# Single-residue replacements in a nanobody designed against a bacterial MmcQ-like protein

The target is a bacterial MmcQ-like protein.

Target sequence: MNIEELRDYCISKHLSTEETPFGPDTLVFKVLGKVFLLVGLDQVDQLTFNVKCDPEYAVELREKYEHTVLPGYHMNKKHWNTVHANRQLPDQKLKELIDHSFDLVVQSLPKKEREKIQN

Starting nanobody sequence: EVQLLESGGGLVQPGGSLRLSCAASGFTFRTHSMSWVRQAPGKGPEWVSGIYSFGGITQYADSVKGRFTISRDNSKNTLYLQMNSLRAEDTAVYYCAKSLGLFTLRYLDYRGQGTLVTVSS

Co-folded model of the target and the binder:
């Protein structure tokens, strides 16, 4: 998965926004004001992104994919993983991890905000 | 390996009800959004309903809204579809799907055999 594919997938998610709150080198994707993915744009060799994860699932993923799914870089390591986009994981699995982060963030929203996603 | 096993289909009269089930294995069910997709004879697939991994948010196609109810039991790795007020146009093979991104056919993985629902007098 390259950076354009990653961006396209993230902006396709319901009510998502793309922002650069930390300057031009970090892209941040939010849903209703809450971050679900961060990616550094200055990565030369390897594309990595940070996503939220259920703590027990995060441990399972790090054990299974120990060179690809790492404790969150510059993020809360209990709740965030750093994921390499071009190591062990196929694109479908990367999309599943992005979806998991999105769902957790939506779950954490106040009921009134969550209702904006409900149809 | 991802496995999805649909059940609960059958023959029912117009206005009747059925409850479909999907037993899921080979992935962490509780962390994935799920959908139901149907395919009528001679037609392309149609997204029917979706539910978030935590179960608090549901979405429905306009054609089934108010008549169908999607639910899940994460402790049993099971997805459900309660179908009420069934119509002839609901006749289709119903598939359980692992959802990716938006609830659209593009982002659905439906690999089970499906379960046939026939609504006929």
């Amino acid at each position: 998965m390259n950076i354009e594919e990653l961006r396209d997938y993230c902006i396709s998610k319901h009510l998502s926004t793309e922002e650069t709150p930390f300057g031009p080198d970090t892209l941040v994707f939010k849903v209703l004001g809450k971050v679900f993915l961060l990616v550094g744009l200055d990565q030369v060799d390897q594309l990595t992104f940070n996503v939220k994860c259920d703590p027990e699932y995060a441990v399972e993923l790090r054990e299974k994919y120990e060179h690809t799914v790492l404790p969150g870089y510059h993020m809360n390591k209990k709740h965030w993983n750093t994921v390499h986009a071009n190591r062990q994981l196929p694109d479908q699995k990367l999309k599943e991890l992005i979806d998991h982060s999105f769902d957790l963030v939506v779950q954490s929203l106040p009921k009134k905000e969550r209702e904006k996603i409900q149809n | 390996e991802v496995q999805l096993l649909e059940s609960g289909g059958g023959l029912v009269q117009p206005g009747g009800s059925l409850r479909l089930s999907c037993a899921a294995s080979g992935f962490t069910f509780r962390t994935h959004s799920m959908s139901w997709v149907r395919q009528a004879p001679g037609k392309g697939p149609e997204w029917v309903s979706g539910i978030y991994s935590f179960g608090g948010i549901t979405q429905y196609a306009d054609s089934v809204k108010g008549r169908f109810t999607i639910s899940r039991d994460n402790s049993k790795n099971t997805l459900y579809l309660q179908m009420n007020s069934l119509r002839a146009e609901d006749t289709a093979v119903y598939y359980c799907a692992k959802s990716l991104g938006l609830f659209t056919l593009r982002y659905l993985d439906y690999r089970g055999q499906g379960t046939l629902v026939t609504v006929s007098s």

All structures and binding outcomes are computed predictions, and none has been checked by experiment.

## 1. Y52N

The starting design is the first incumbent, and its Tyr52, in CDR2, rests against target Phe102, Asp103 and Val106. The predicted outcome of Y52N for target engagement is a loss. No reliable pose emerges, but asparagine is probably too small and polar to cover the same surface as the phenol ring.

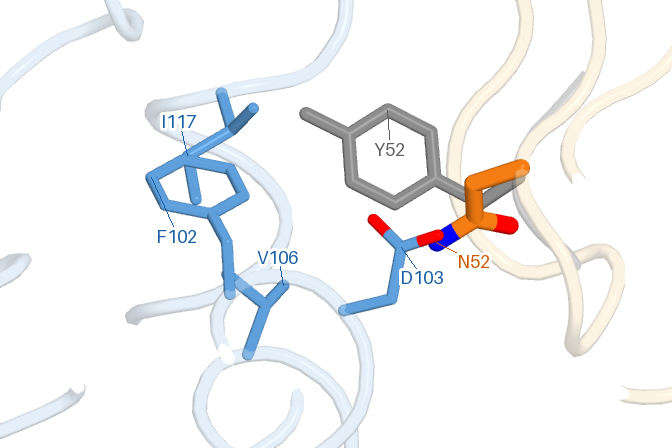
Y52N beside target Phe102, Asp103, Val106 and Ile117, with the old side chain gray, the new one orange and target residues blue. These views use one predicted model apiece and draw its polar contacts as dashes; the text goes by what most predictions agree on, which may be fewer bonds.

## 2. L100F

Binder Leu100, in CDR3, lies against target Gln92 and Glu96. In brief, the prediction for L100F is far worse. The new contacts are uncertain, although a rigid, wider ring may fit poorly where branched leucine meets the target helix.

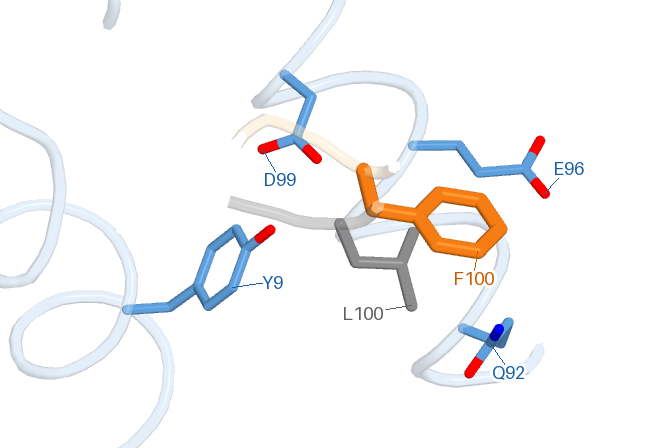
L100F beside target Tyr9, Gln92, Glu96 and Asp99.

## 3. L100Y

This design places tyrosine at the same binder position, where leucine contacts target Gln92 and Glu96. The computed effect of L100Y on binding is negative, though less so than that of L100F. The model again yields no dependable arrangement. Aromatic bulk seems unwelcome, and the hydroxyl may soften the penalty beside polar neighbours.

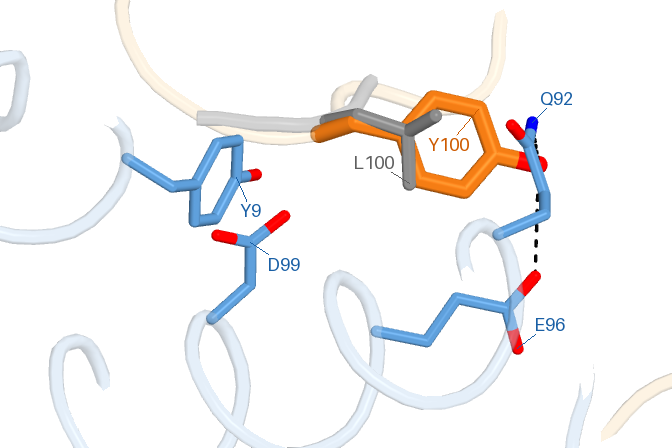
L100Y beside target Tyr9, Gln92, Glu96 and Asp99.

## 4. G101P

Binder Gly101, in CDR3, makes a backbone hydrogen bond to target Asp99. Given G101P, the design is expected to fall short of the incumbent in binding. Its placement is unresolved. Proline adds bulk, restricts the backbone and lacks an amide hydrogen, any of which could disturb the loop's close approach.

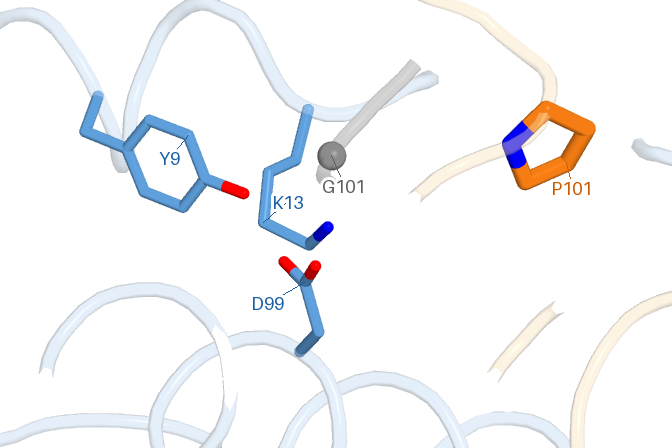
G101P laid onto the earlier design's pose, with target Tyr9, Lys13 and Asp99.

## 5. Y107Q

Binder Tyr107, also in CDR3, only grazes target Tyr9. Carrying Y107Q, the nanobody is predicted to bind less readily. No trustworthy pose results, and so marginal a contact hardly explains the loss. The ring may instead support the shape of CDR3.

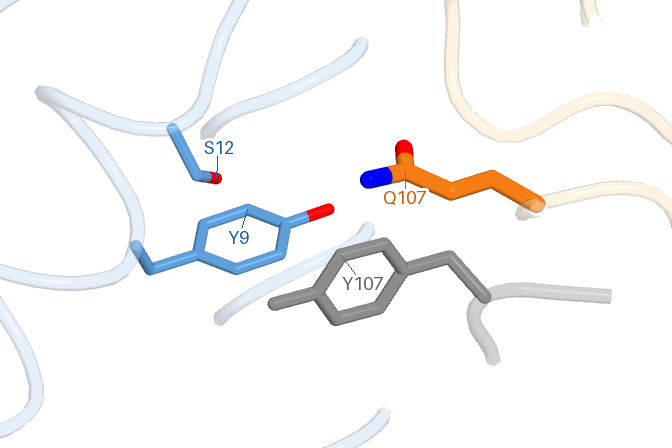
Y107Q beside target Tyr9 and Ser12.

## 6. F54T

Binder Phe54, in CDR2, covers target Val106 and Gln107. The modelled outcome of F54T for engagement is a loss. The threonine's contacts cannot be assigned, but its short side chain would likely bury less of this helical surface.

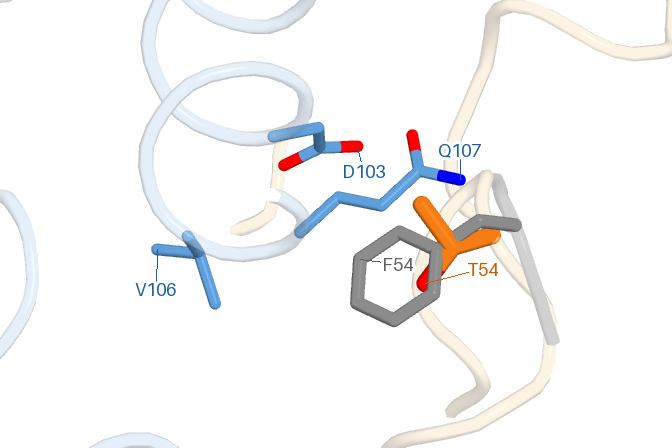
F54T laid onto the earlier design's pose, with target Asp103, Val106 and Gln107.

## 7. G55S

Binder Gly55, in CDR2, has no persistent contact with the target. Summed up briefly, predicted binding with G55S is far better, and this design becomes the incumbent.

Ser55 hydrogen-bonds to target Asp103 through both backbone and side chain, and sits against target Val106 and Gln107. Binder Ser53 trades its side-chain hydrogen bond to Asp103 for a backbone one, while binder Phe54 gains contact with target Asp54 and His100. A small hydroxyl suits the carboxylate and plausibly helps seat the whole loop around it.

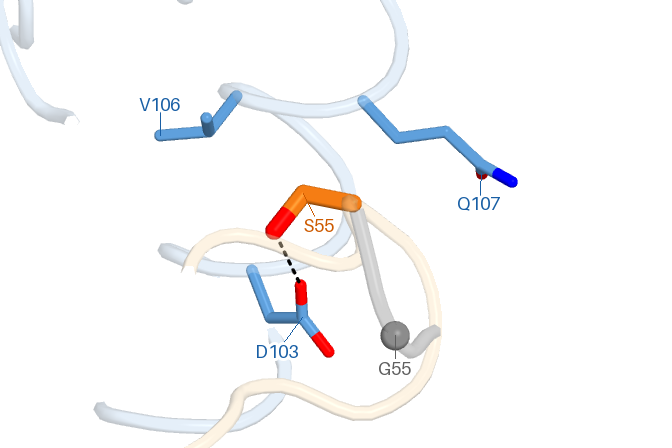
G55S with target Asp103, Val106 and Gln107, the old binder laid onto the new pose.

## 8. I57R

In the incumbent, CDR2 residue Ile57 nestles against target Arg114, Ile117 and Gln118. The predicted effect of I57R on binding is strongly negative. No convincing complex is obtained. Arginine probably sacrifices compact hydrophobic contact while bringing a positive charge near target Arg114.

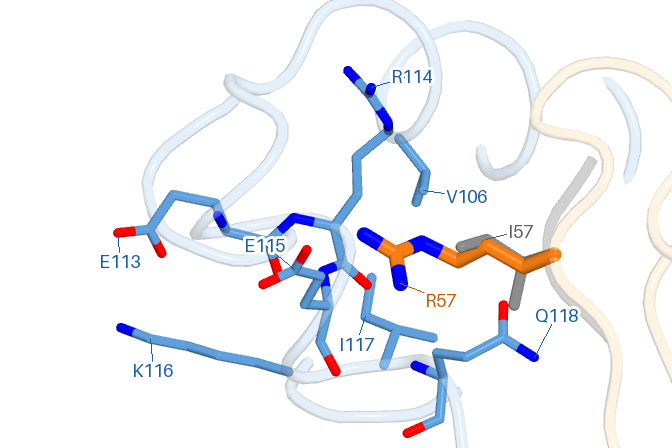
I57R laid onto the earlier design's pose, with target Val106 and Glu113 through Gln118.

## 9. S99D

Binder Ser99, in CDR3, makes only glancing contact with target Asp99. Given S99D, the design is expected to surpass the incumbent in binding by a wide margin, and the replacement is carried forward with G55S.

The new aspartate still only brushes target Asp99, so direct contact does not explain the gain. Elsewhere, binder Leu100 and Leu102 take up contact with target Tyr9 as binder Tyr107 loses it, and binder Phe54 stops packing against target Asp103. Aspartate may favor a CDR3 conformation that presents the leucines better.

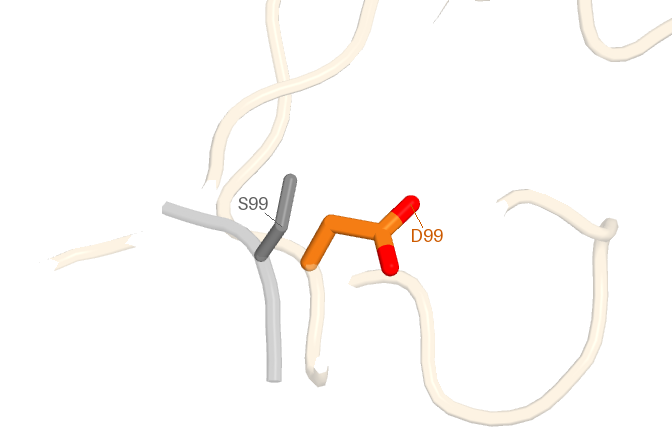
S99D, with no target residue close enough to be drawn.

## 10. G101L

In the incumbent, Gly101 of CDR3 skims target Lys13, His14 and Asp99. With G101L, the nanobody is predicted to bind far less readily. It cannot be placed with confidence. As with proline, the likely cause is a lack of room or a backbone geometry that requires glycine.

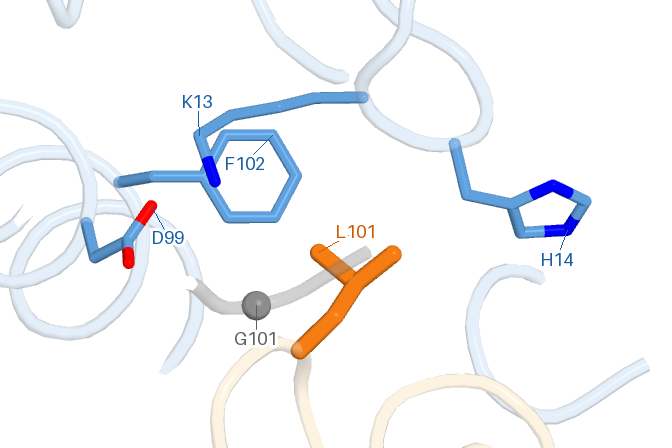
G101L beside target Lys13, His14, Asp99 and Phe102.

## 11. G56K

Binder Gly56, in CDR2, forms no lasting target contact. The computed outcome of G56K for engagement is a large loss. Lysine finds no steady partner either, and the nanobody adopts a different pose. Contacts offer no explanation, though glycine may be needed for the CDR2 turn.

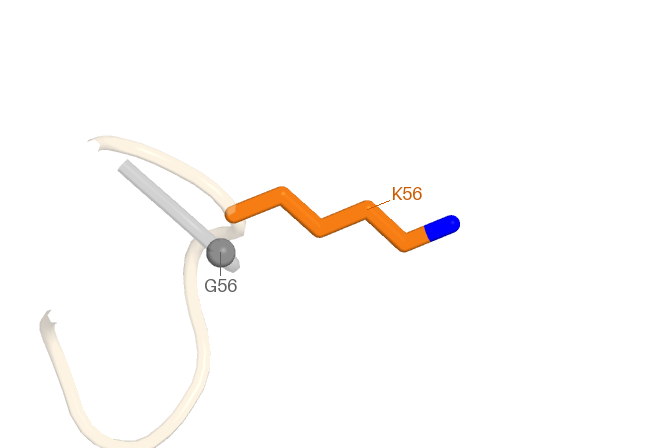
G56K, with the old binder laid onto the new pose and no target residue close enough to be drawn.

## 12. D99Y

Binder Asp99, in CDR3, lies just within reach of target Asp99. In short, the binding prediction for D99Y is much worse.

Tyrosine reaches target Tyr9 and Lys95, and the pose shifts. Binder Thr31 gains a backbone hydrogen bond to target His100, and binder His32 both hydrogen-bonds to and lies against target Tyr57. However, hydrogen bonds are lost between binder Ser33 and target Asp99, binder Gln59 and the target Ile117 backbone, and the binder Leu100 backbone and target Tyr9. The ring seems to win its contacts by displacing a better overall arrangement.

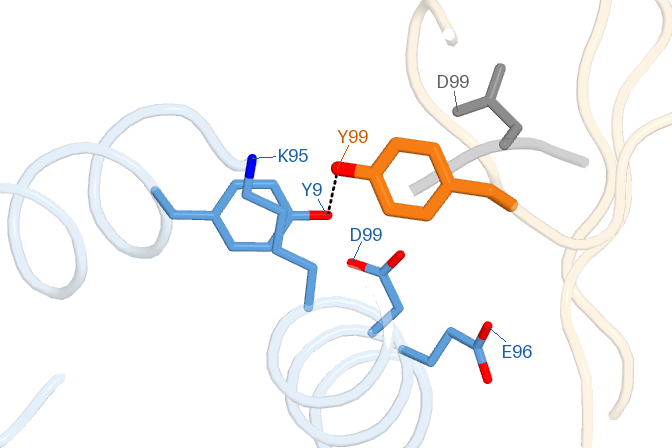
D99Y beside target Tyr9, Lys95, Glu96 and Asp99.

## 13. S33Y

In the incumbent, Ser33 of CDR1 hydrogen-bonds to target Asp99. The modelled effect of S33Y on binding is strongly negative. No well-defined pose remains. Tyrosine probably crowds the site and holds its hydroxyl too far out to preserve the bond.

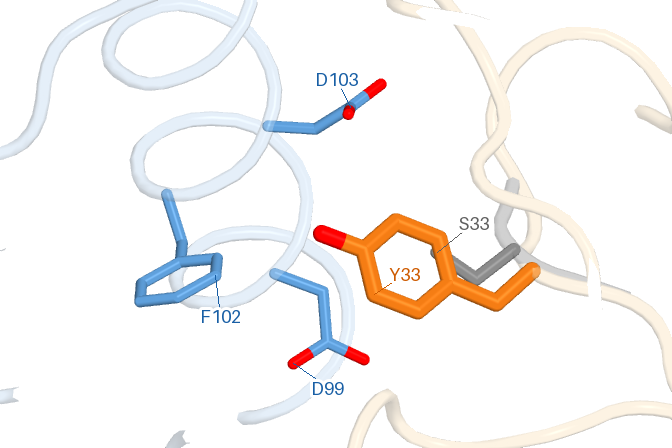
S33Y beside target Asp99, Phe102 and Asp103.

## 14. G101A

This replacement adds just a methyl group to binder Gly101, which lightly contacts target Lys13, His14 and Asp99. Given G101A, the design is expected to fall far short of the incumbent in binding. Alanine meets target Asp103 and Val106, but in a different pose. Together with proline and leucine, this suggests that the incumbent's arrangement depends on glycine's size or backbone freedom.

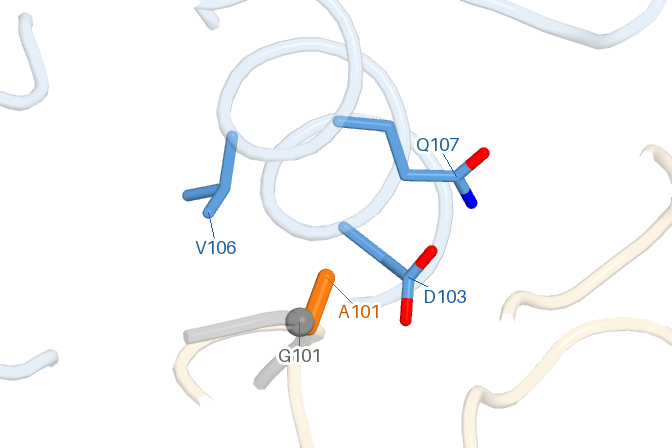
G101A with target Asp103, Val106 and Gln107, the old binder laid onto the new pose.

## 15. L100D

Binder Leu100 now fits against target Tyr9, Gln92, Lys95 and Glu96, and its backbone hydrogen-bonds to target Tyr9 and Lys13. Bearing L100D, the nanobody is predicted to bind much less readily.

Aspartate contacts and hydrogen-bonds to target Gln92 but sits near the like charge of target Glu96. Binder Ser33 loses its bond to target Asp99 and binder Leu102 leaves target Ser12, although binder Phe54 regains packing against target Asp103. Repulsion and lost nonpolar contact probably outweigh the new bond. Alongside the aromatic replacements, this points to a site suited to a medium-sized aliphatic side chain.

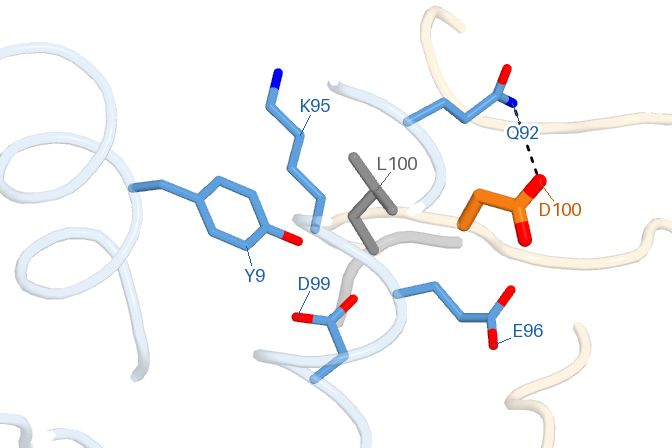
L100D beside target Tyr9, Gln92, Lys95, Glu96 and Asp99.

## 16. Y52F

In the incumbent, Tyr52 of CDR2 lies against target His14, Phe102 and Asp103. The predicted outcome of Y52F for engagement is a large loss. The pose changes, leaving phenylalanine against target Gln107 and Arg114. Since asparagine also fares poorly, both ring and hydroxyl seem to matter, although no modelled hydrogen bond explains the hydroxyl's role.

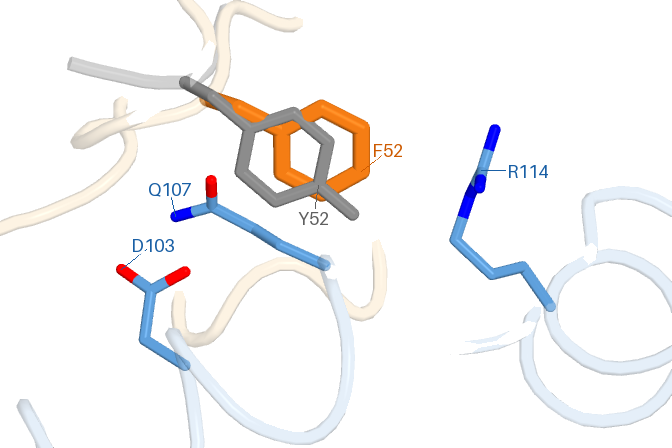
Y52F with target Asp103, Gln107 and Arg114, the old binder laid onto the new pose.

## Final design and target preferences

The best design carries G55S and S99D. Its interface is confidently modelled, and its predicted binding is far better than that of the start.

Final sequence: EVQLLESGGGLVQPGGSLRLSCAASGFTFRTHSMSWVRQAPGKGPEWVSGIYSFSGITQYADSVKGRFTISRDNSKNTLYLQMNSLRAEDTAVYYCAKDLGLFTLRYLDYRGQGTLVTVSS

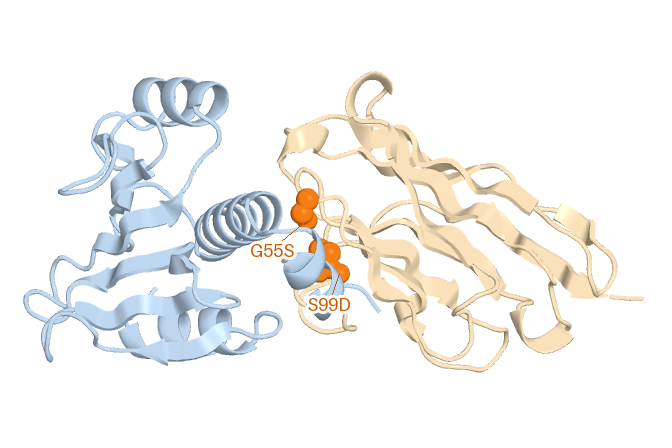
The whole final complex, with the target pale blue, the binder pale orange and the G55S and S99D side chains as orange spheres.

The predictions favor a binder that meets the acidic face of a target helix with precisely placed polar groups. Binder His32 and Lys98 engage target Glu96, a small Ser33 bonds to target Asp99, and binder Ser53, Phe54 and Ser55 bond to target Asp103. At the margins, binder Arg30 forms a salt bridge with target Asp54, and binder Thr58 through Tyr60 hydrogen-bond to the target's C-terminal Ile117 through Asn119.

Around these bonds, the favored binder has tyrosine at 52, a large hydrophobic ring at 54, and branched aliphatic side chains at 57 and 100, with Leu102 also lying against target Tyr9. Glycine at 56 and 101, aspartate at 99 and tyrosine at 107 are preferred despite little direct contact, probably because they shape the loops.

The predictions disfavor bulky rings at binder positions 33, 99 and 100, added side chains at 56 and 101, and trimming the aromatics at 52, 54 and 107. They also argue against placing positive charge beside target Arg114 or negative charge beside target Glu96.